The target is a DUF7716 domain-containing protein from Actinomycetes.

Target sequence: MEMLLGRVLCTAGELPWTHALFAPPDSRFDDESLPVLVWDVDDVADGATDLPSQASVLGYEYVLGIDDVQSIVANARAQRPGATTADLLLAFQHYLARDAFVVWTR

Starting minibinder sequence: NPLIDYKEELKREIRYLIKIIKKLEGSKEYEYYFKKYEEYKEELIFIAENYEYLEKVVEENGFKYGFRRLLRQ

Computed backbone of the complex, before any changes:
Amino acid sequence: MEMLLGRVLCTAGELPWTHALFAPPDSRFDDESLPVLVWDVDDVADGATDLPSQASVLGYEYVLGIDDVQSIVANARAQRPGATTADLLLAFQHYLARDAFVVWTR
Amino acid sequence: NPLIDYKEELKREIRYLIKIIKKLEGSKEYEYYFKKYEEYKEELIFIAENYEYLEKVVEENGFKYGFRRLLRQ
């Protein structure tokens, strides 16, 4: 499923937790309008034929599992219940850069 | 960095468990592997929540010295 990054973050809890997020190589994740792919990956099959055709043709690369995206969003919303799409984007960028959840306030 | 290496190992194990879980949906074995997934996921989340603290622990005590005990407390 092709989506915008901001939509993925806002609707993370509705997405299949066993799927993964894919994005163009060298993407900057500061843009909620970044086109991304949410897709079911079977690592035993090393990107089933359907997955290579979609991600491979677009040149998209693995970013995170959807379960990880859900954890990021859940953590951000626990700190800031009214978190905006922009807030979620900052939390997502922080995690990708630091391998840690963003810390906003106490 | 041993903490980052450990996180990457957890991520690989989680991806493997997800693959197994998808194949076992509806079976009795599903619960066993889902529990293992939850344990590894909780560990990964704990590291993400406490990254600076855990870096300090690893620097002061080494990765194998008591680290996994701290994660389970």

Every structure here is computed rather than measured, so read each effect on binding as a prediction.

## Variant 1

The binder's I18 rests against target W17 and T18. Does I to W at position 18 improve or worsen predicted binding?

Result: It worsens it greatly, and the starting design remains the parent. No reliable binding arrangement emerges, perhaps because tryptophan is too bulky for the space beside target W17.

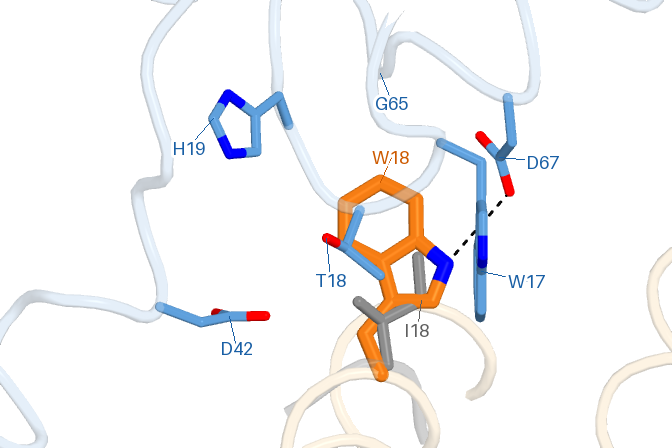
I to W at position 18 is shown near target W17 and T18, with the old side chain gray, the new one orange and target residues blue. The close-ups each come from a single predicted structure, whose polar contacts are dashed; some don't hold up in repeat predictions, and the text doesn't count them.

## Variant 2

The binder's Y37 lies against target W17 and hydrogen-bonds to target D67. What does Y to F at position 37 do to affinity?

Result: Predicted affinity decreases. Phenylalanine keeps the ring contact but lacks the hydroxyl that bonds to D67. That loss probably outweighs a new hydrogen bond from binder K41 to target S71.

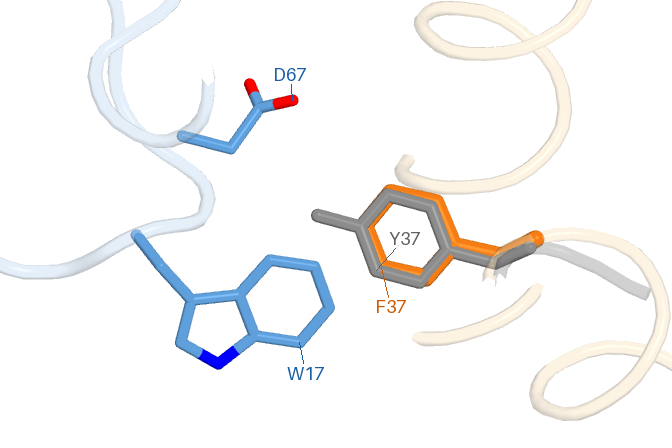
Y to F at position 37 is shown beside target W17 and D67.

## Variant 3

Binder Y37 meets target W17 and D67, while binder Y51 touches target A100. After Y to V at position 37 and Y to Q at position 51, does the binder attach better?

Result: No, it is predicted to attach far less well, with no dependable placement on the target. Losing both rings may remove too much packing, though neither substitution can be blamed individually.

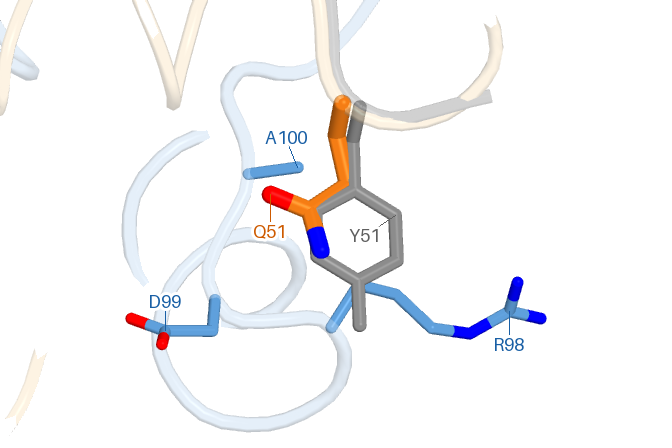
Y to Q at position 51 is shown near target R98, D99 and A100.

## Variant 4

Binder I14 grazes target D67, and binder I18 contacts target W17 and T18. Can you make I to L at position 14 and I to V at position 18 without losing binding?

Result: No, binding is expected to drop. L14 makes no lasting contact, and V18 reaches only target T18, although binder Y37 gains packing against target D67. The shorter valine's loss of W17 is a plausible cause, but the pair does not isolate it.

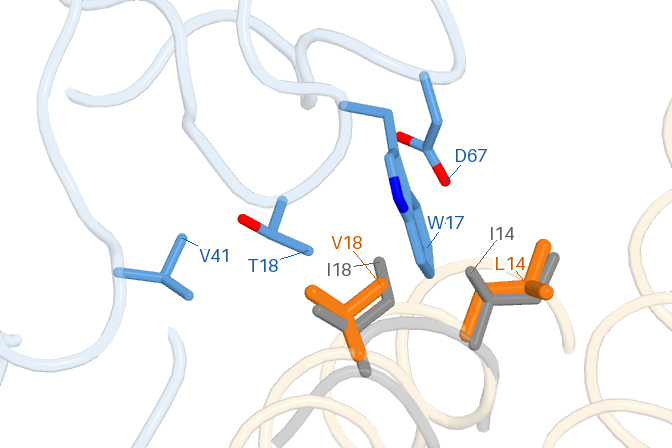
I to L at position 14 and I to V at position 18 appear with target W17, T18, V41 and D67.

## Variant 5

Binder K11 forms a salt bridge with target D99, and binder I18 sits against target W17 and T18. Is K to Y at position 11, with I to Y at position 18, a downgrade from the parent?

Result: Yes, a large predicted downgrade, leaving no trustworthy model of the complex. The lost positive charge, crowding at position 18, or both could be responsible.

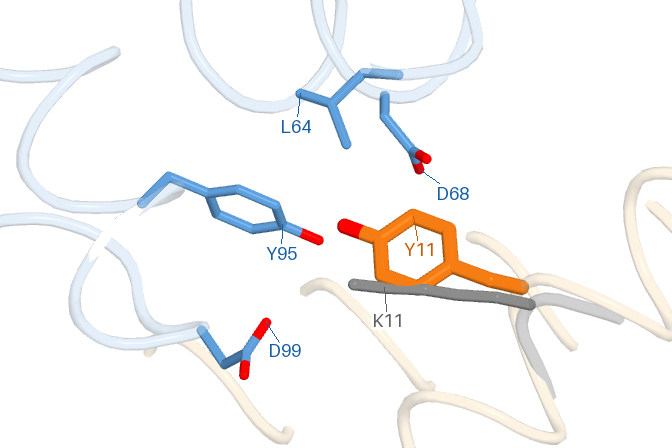
K to Y at position 11 is overlaid on the parent's pose, near target D68, Y95 and D99.

## Variant 6

The binder's A48 touches target F101, and their backbones share a hydrogen bond. Which word fits binding after A to N at position 48: stronger or weaker?

Result: Stronger, by prediction, and this variant becomes the parent. N48 keeps both interactions with F101 and also packs against target A100. The larger side chain seems to fill space that alanine leaves empty, without disturbing the backbone pairing.

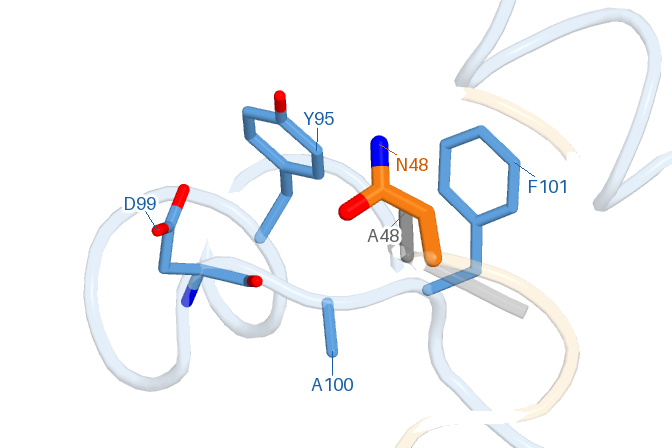
A to N at position 48 is shown with target Y95, D99, A100 and F101.

## Variant 7

In the new parent, binder R15 leans on target Y62 and hydrogen-bonds to it. Does R to K at position 15 improve or worsen binding?

Result: Neither; the predicted effect looks neutral, so the parent keeps R15. Lysine only brushes Y62, which suggests that this contact adds little or that the retained positive charge is enough.

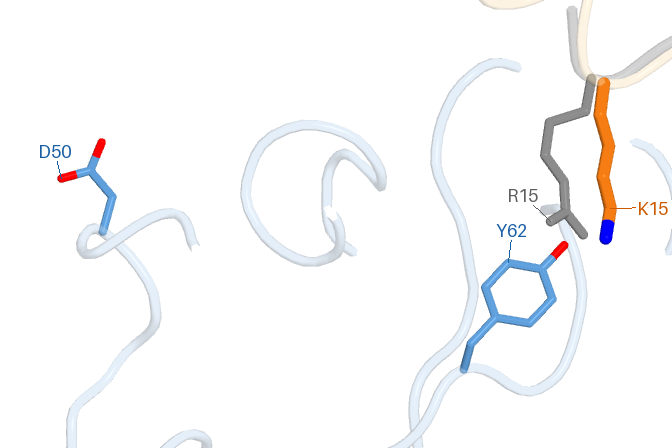
R to K at position 15 is shown near target D50 and Y62.

## Variant 8

The binder's I21 is one of the side chains around target W17. How does I to A at position 21 affect affinity?

Result: There is no discernible effect on computed affinity, and the substitution is not carried forward. Alanine hardly reaches W17. Binder I18, F34 and Y37 may cover that ring well enough without it.

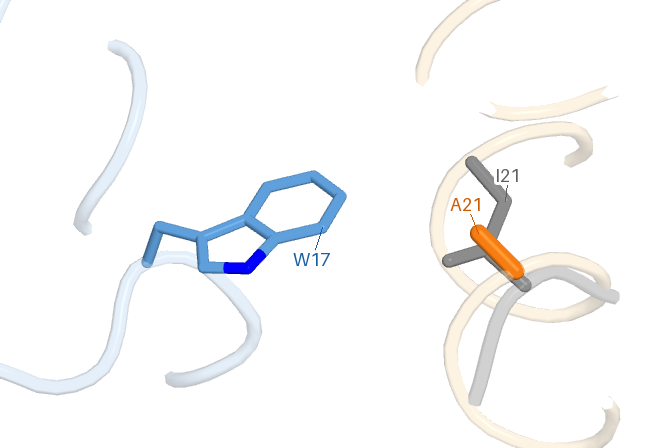
I to A at position 21 is shown beside target W17.

## Variant 9

Binder K22 touches target T18, forms a salt bridge with target D40 and hydrogen-bonds to the backbone of target V41. Binder F34 contacts target W17. With K to R at position 22 and F to Y at position 34, does the binder attach better than before?

Result: No, predicted attachment is much poorer, and the binder's placement becomes uncertain. Both substitutions are conservative, yet arginine's broader tip or tyrosine's added hydroxyl may not fit.

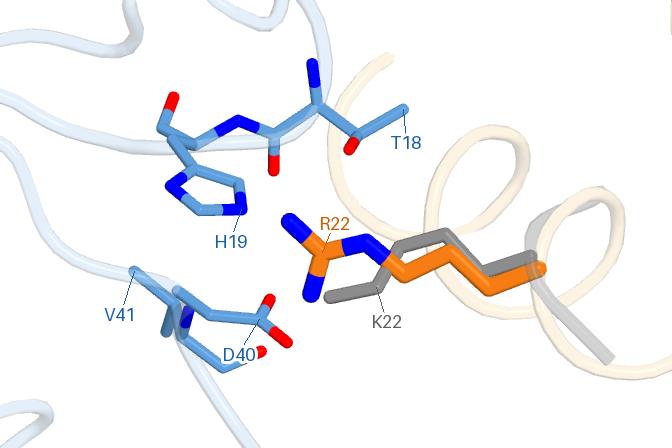
K to R at position 22 is overlaid on the parent's pose, near target T18, H19, D40 and V41.

## Variant 10

E49, in the binder's second helix, lies against target F101. Can you introduce E to P at position 49 without worrying about binding?

Result: No, binding is expected to drop sharply, and no convincing complex forms in the model. Proline cannot donate a backbone hydrogen bond, so it probably distorts the helix just where binder N48 pairs with F101.

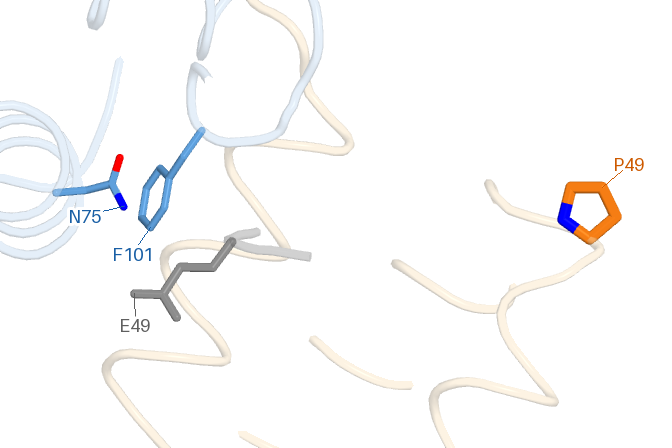
E to P at position 49 is overlaid on the parent's pose, near target N75 and F101.

## Variant 11

Binder K22 engages target T18, D40 and V41, and binder N48 holds target A100 and F101. Should K to E at position 22, with N to E at position 48, count as a downgrade?

Result: Yes, a severe downgrade in predicted binding. The binder sits differently, and neither glutamate keeps a stable contact. Repulsion from the acidic target surface is a likely reason, though the share of each substitution is unknown.

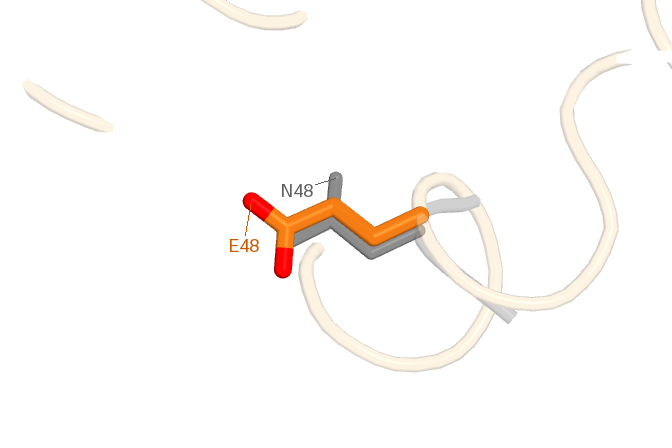
N to E at position 48 is shown with the parent laid onto the new pose and no target residue close enough to draw.

## Variant 12

Binder R15 contacts target Y62, and binder K22 meets target T18, D40 and V41. Is binding stronger or weaker after R to A at position 15 and K to R at position 22?

Result: Much weaker, by prediction, with no well-defined complex. Both variants carrying R22 fare badly, which casts suspicion on it. Each includes another substitution, however, and here the loss of charge at position 15 could also matter.

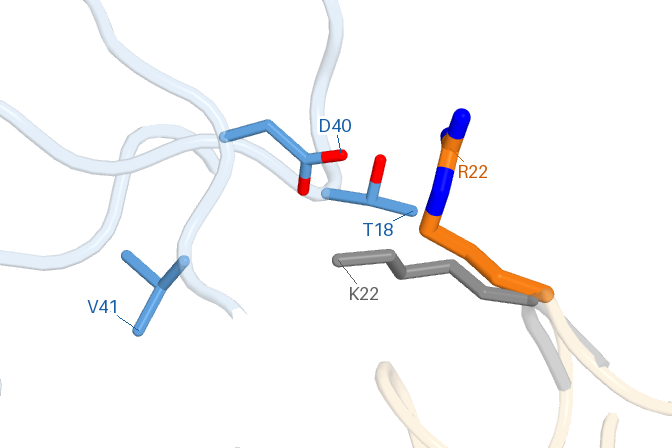
K to R at position 22 is overlaid on the parent's pose, beside target T18, D40 and V41.

## Variant 13

Binder Y37 offers its ring to target W17 and its hydroxyl to target D67. Does Y to M at position 37 help or harm binding?

Result: It greatly harms predicted binding, and the binder cannot be placed reliably. Methionine has neither ring nor hydroxyl. The milder loss with phenylalanine in the earlier parent suggests that both features contribute.

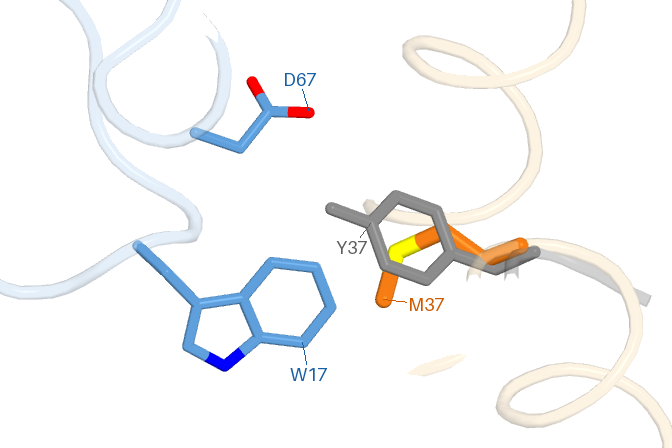
Y to M at position 37 is overlaid on the parent's pose, beside target W17 and D67.

## Variant 14

Binder K11 pairs with target D99, and binder Y51 rests on target A100. What happens to affinity with K to D at position 11 and Y to T at position 51?

Result: Modelled affinity decreases steeply. The binder shifts to another arrangement, where neither new residue holds the target. Aspartate would be expected to repel D99, and the smaller threonine may cost packing as well.

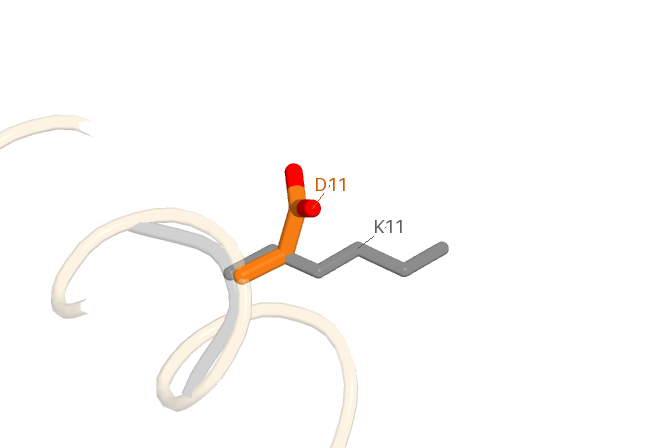
K to D at position 11 is shown with the parent laid onto the new pose and no target residue within drawing range.

## Variant 15

The binder's L44 makes only glancing contact with target D68. After L to F at position 44, does the binder attach better?

Result: No, it is predicted to attach far less well, and no credible bound structure results. So slight a contact does not explain the loss; the rigid ring may crowd the interface or the binder's own helices.

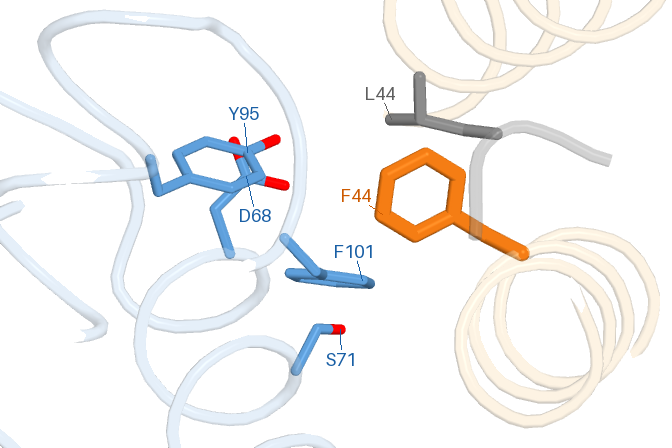
L to F at position 44 is shown near target D68, S71, Y95 and F101.

## Variant 16

Binder K7 forms a salt bridge with target D99 and hydrogen-bonds to its backbone. Can you make K to T at position 7 and keep binding intact?

Result: No, expected binding falls a long way. The binder adopts a different pose, with no persistent contact from T7. Short, uncharged threonine presumably cannot replace lysine's grip on D99.

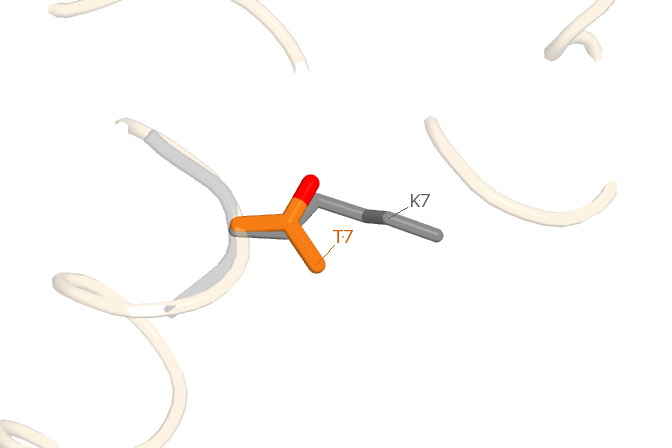
K to T at position 7 is shown with the parent laid onto the new pose and no target residue near enough to appear.

## Variant 17

In the parent, binder I45 touches target S71, while R68, in the binder's third helix, has no regular target contact. Is I to N at position 45, with R to I at position 68, a downgrade?

Result: No, it is a predicted upgrade, and both substitutions pass into the new parent. N45 packs against target F101, while binder I68 still makes no lasting contact. The changed packing may help, but an indirect effect of I68 on the binder's fold cannot be excluded.

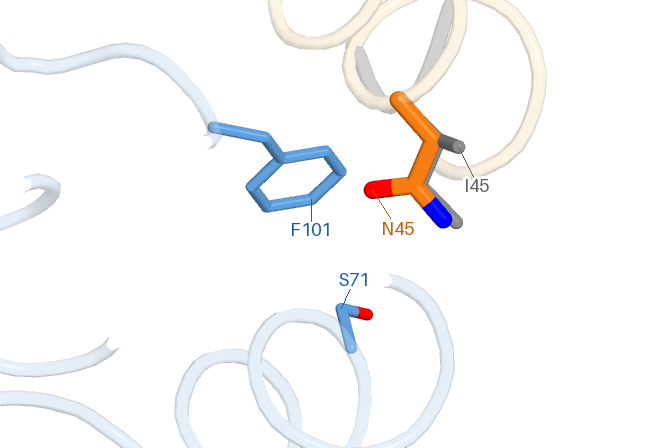
I to N at position 45 is shown with target S71 and F101.

## Variant 18

The binder's N45 now sits against target F101. Which describes binding after N to L at position 45: stronger or weaker?

Result: Weaker, by prediction, so N45 stays. Leucine also touches F101, and binder K41 gains a hydrogen bond to target S71, so the contacts do not explain the decline. The site may suit a polar side chain better.

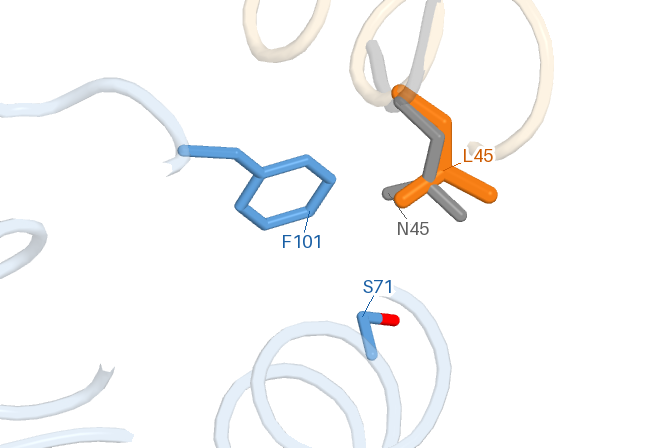
N to L at position 45 is shown with target S71 and F101.

## Variant 19

Binder K41 lies along target D67 and forms salt bridges with it and target D68. Does K to H at position 41 improve or worsen binding?

Result: It worsens predicted binding severely, leaving the bound arrangement unresolved. Histidine is shorter and mostly uncharged at neutral pH, so it probably cannot bridge these aspartates.

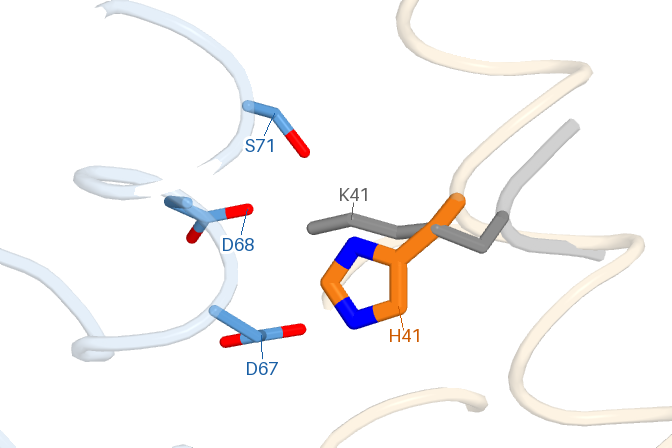
K to H at position 41 is overlaid on the parent's pose, near target D67, D68 and S71.

## What the predictions favor

The best design is variant 17, predicted to bind far better than the start. It carries I to N at position 45, A to N at position 48 and R to I at position 68.

Final sequence: NPLIDYKEELKREIRYLIKIIKKLEGSKEYEYYFKKYEEYKEELNFINENYEYLEKVVEENGFKYGFIRLLRQ

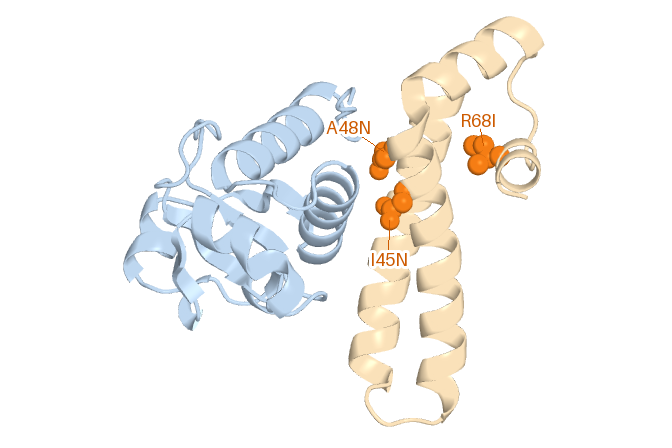
The whole final complex is shown with the target pale blue, the binder pale orange and the side chains that differ from the start as orange spheres.

The predictions favor a binder that meets this target's aspartates with lysines: K7 and K11 at target D99, K22 at target D40 and D42, and K41 at target D67 and D68. Single substitutions support K7 and K41 directly, while the evidence for K11 and K22 comes from paired changes.

Around target W17, they favor a medium-sized hydrophobic residue, isoleucine, at binder position 18 and a tyrosine at 37 that can also bond to target D67. Binder F34 adds to this patch. At target A100 and F101, asparagine is preferred to alanine at binder position 48 and to leucine at 45, with binder E49 and Y51 packing alongside.

The binder tolerates lysine at 15 and alanine at 21 with little predicted change. The substitutions to avoid are those that remove or reverse the lysine charges, strip the ring or hydroxyl from 37, put bulky rings at 18 or 44, or place proline at 49. Arginine at 22 also deserves caution, even though it keeps the charge.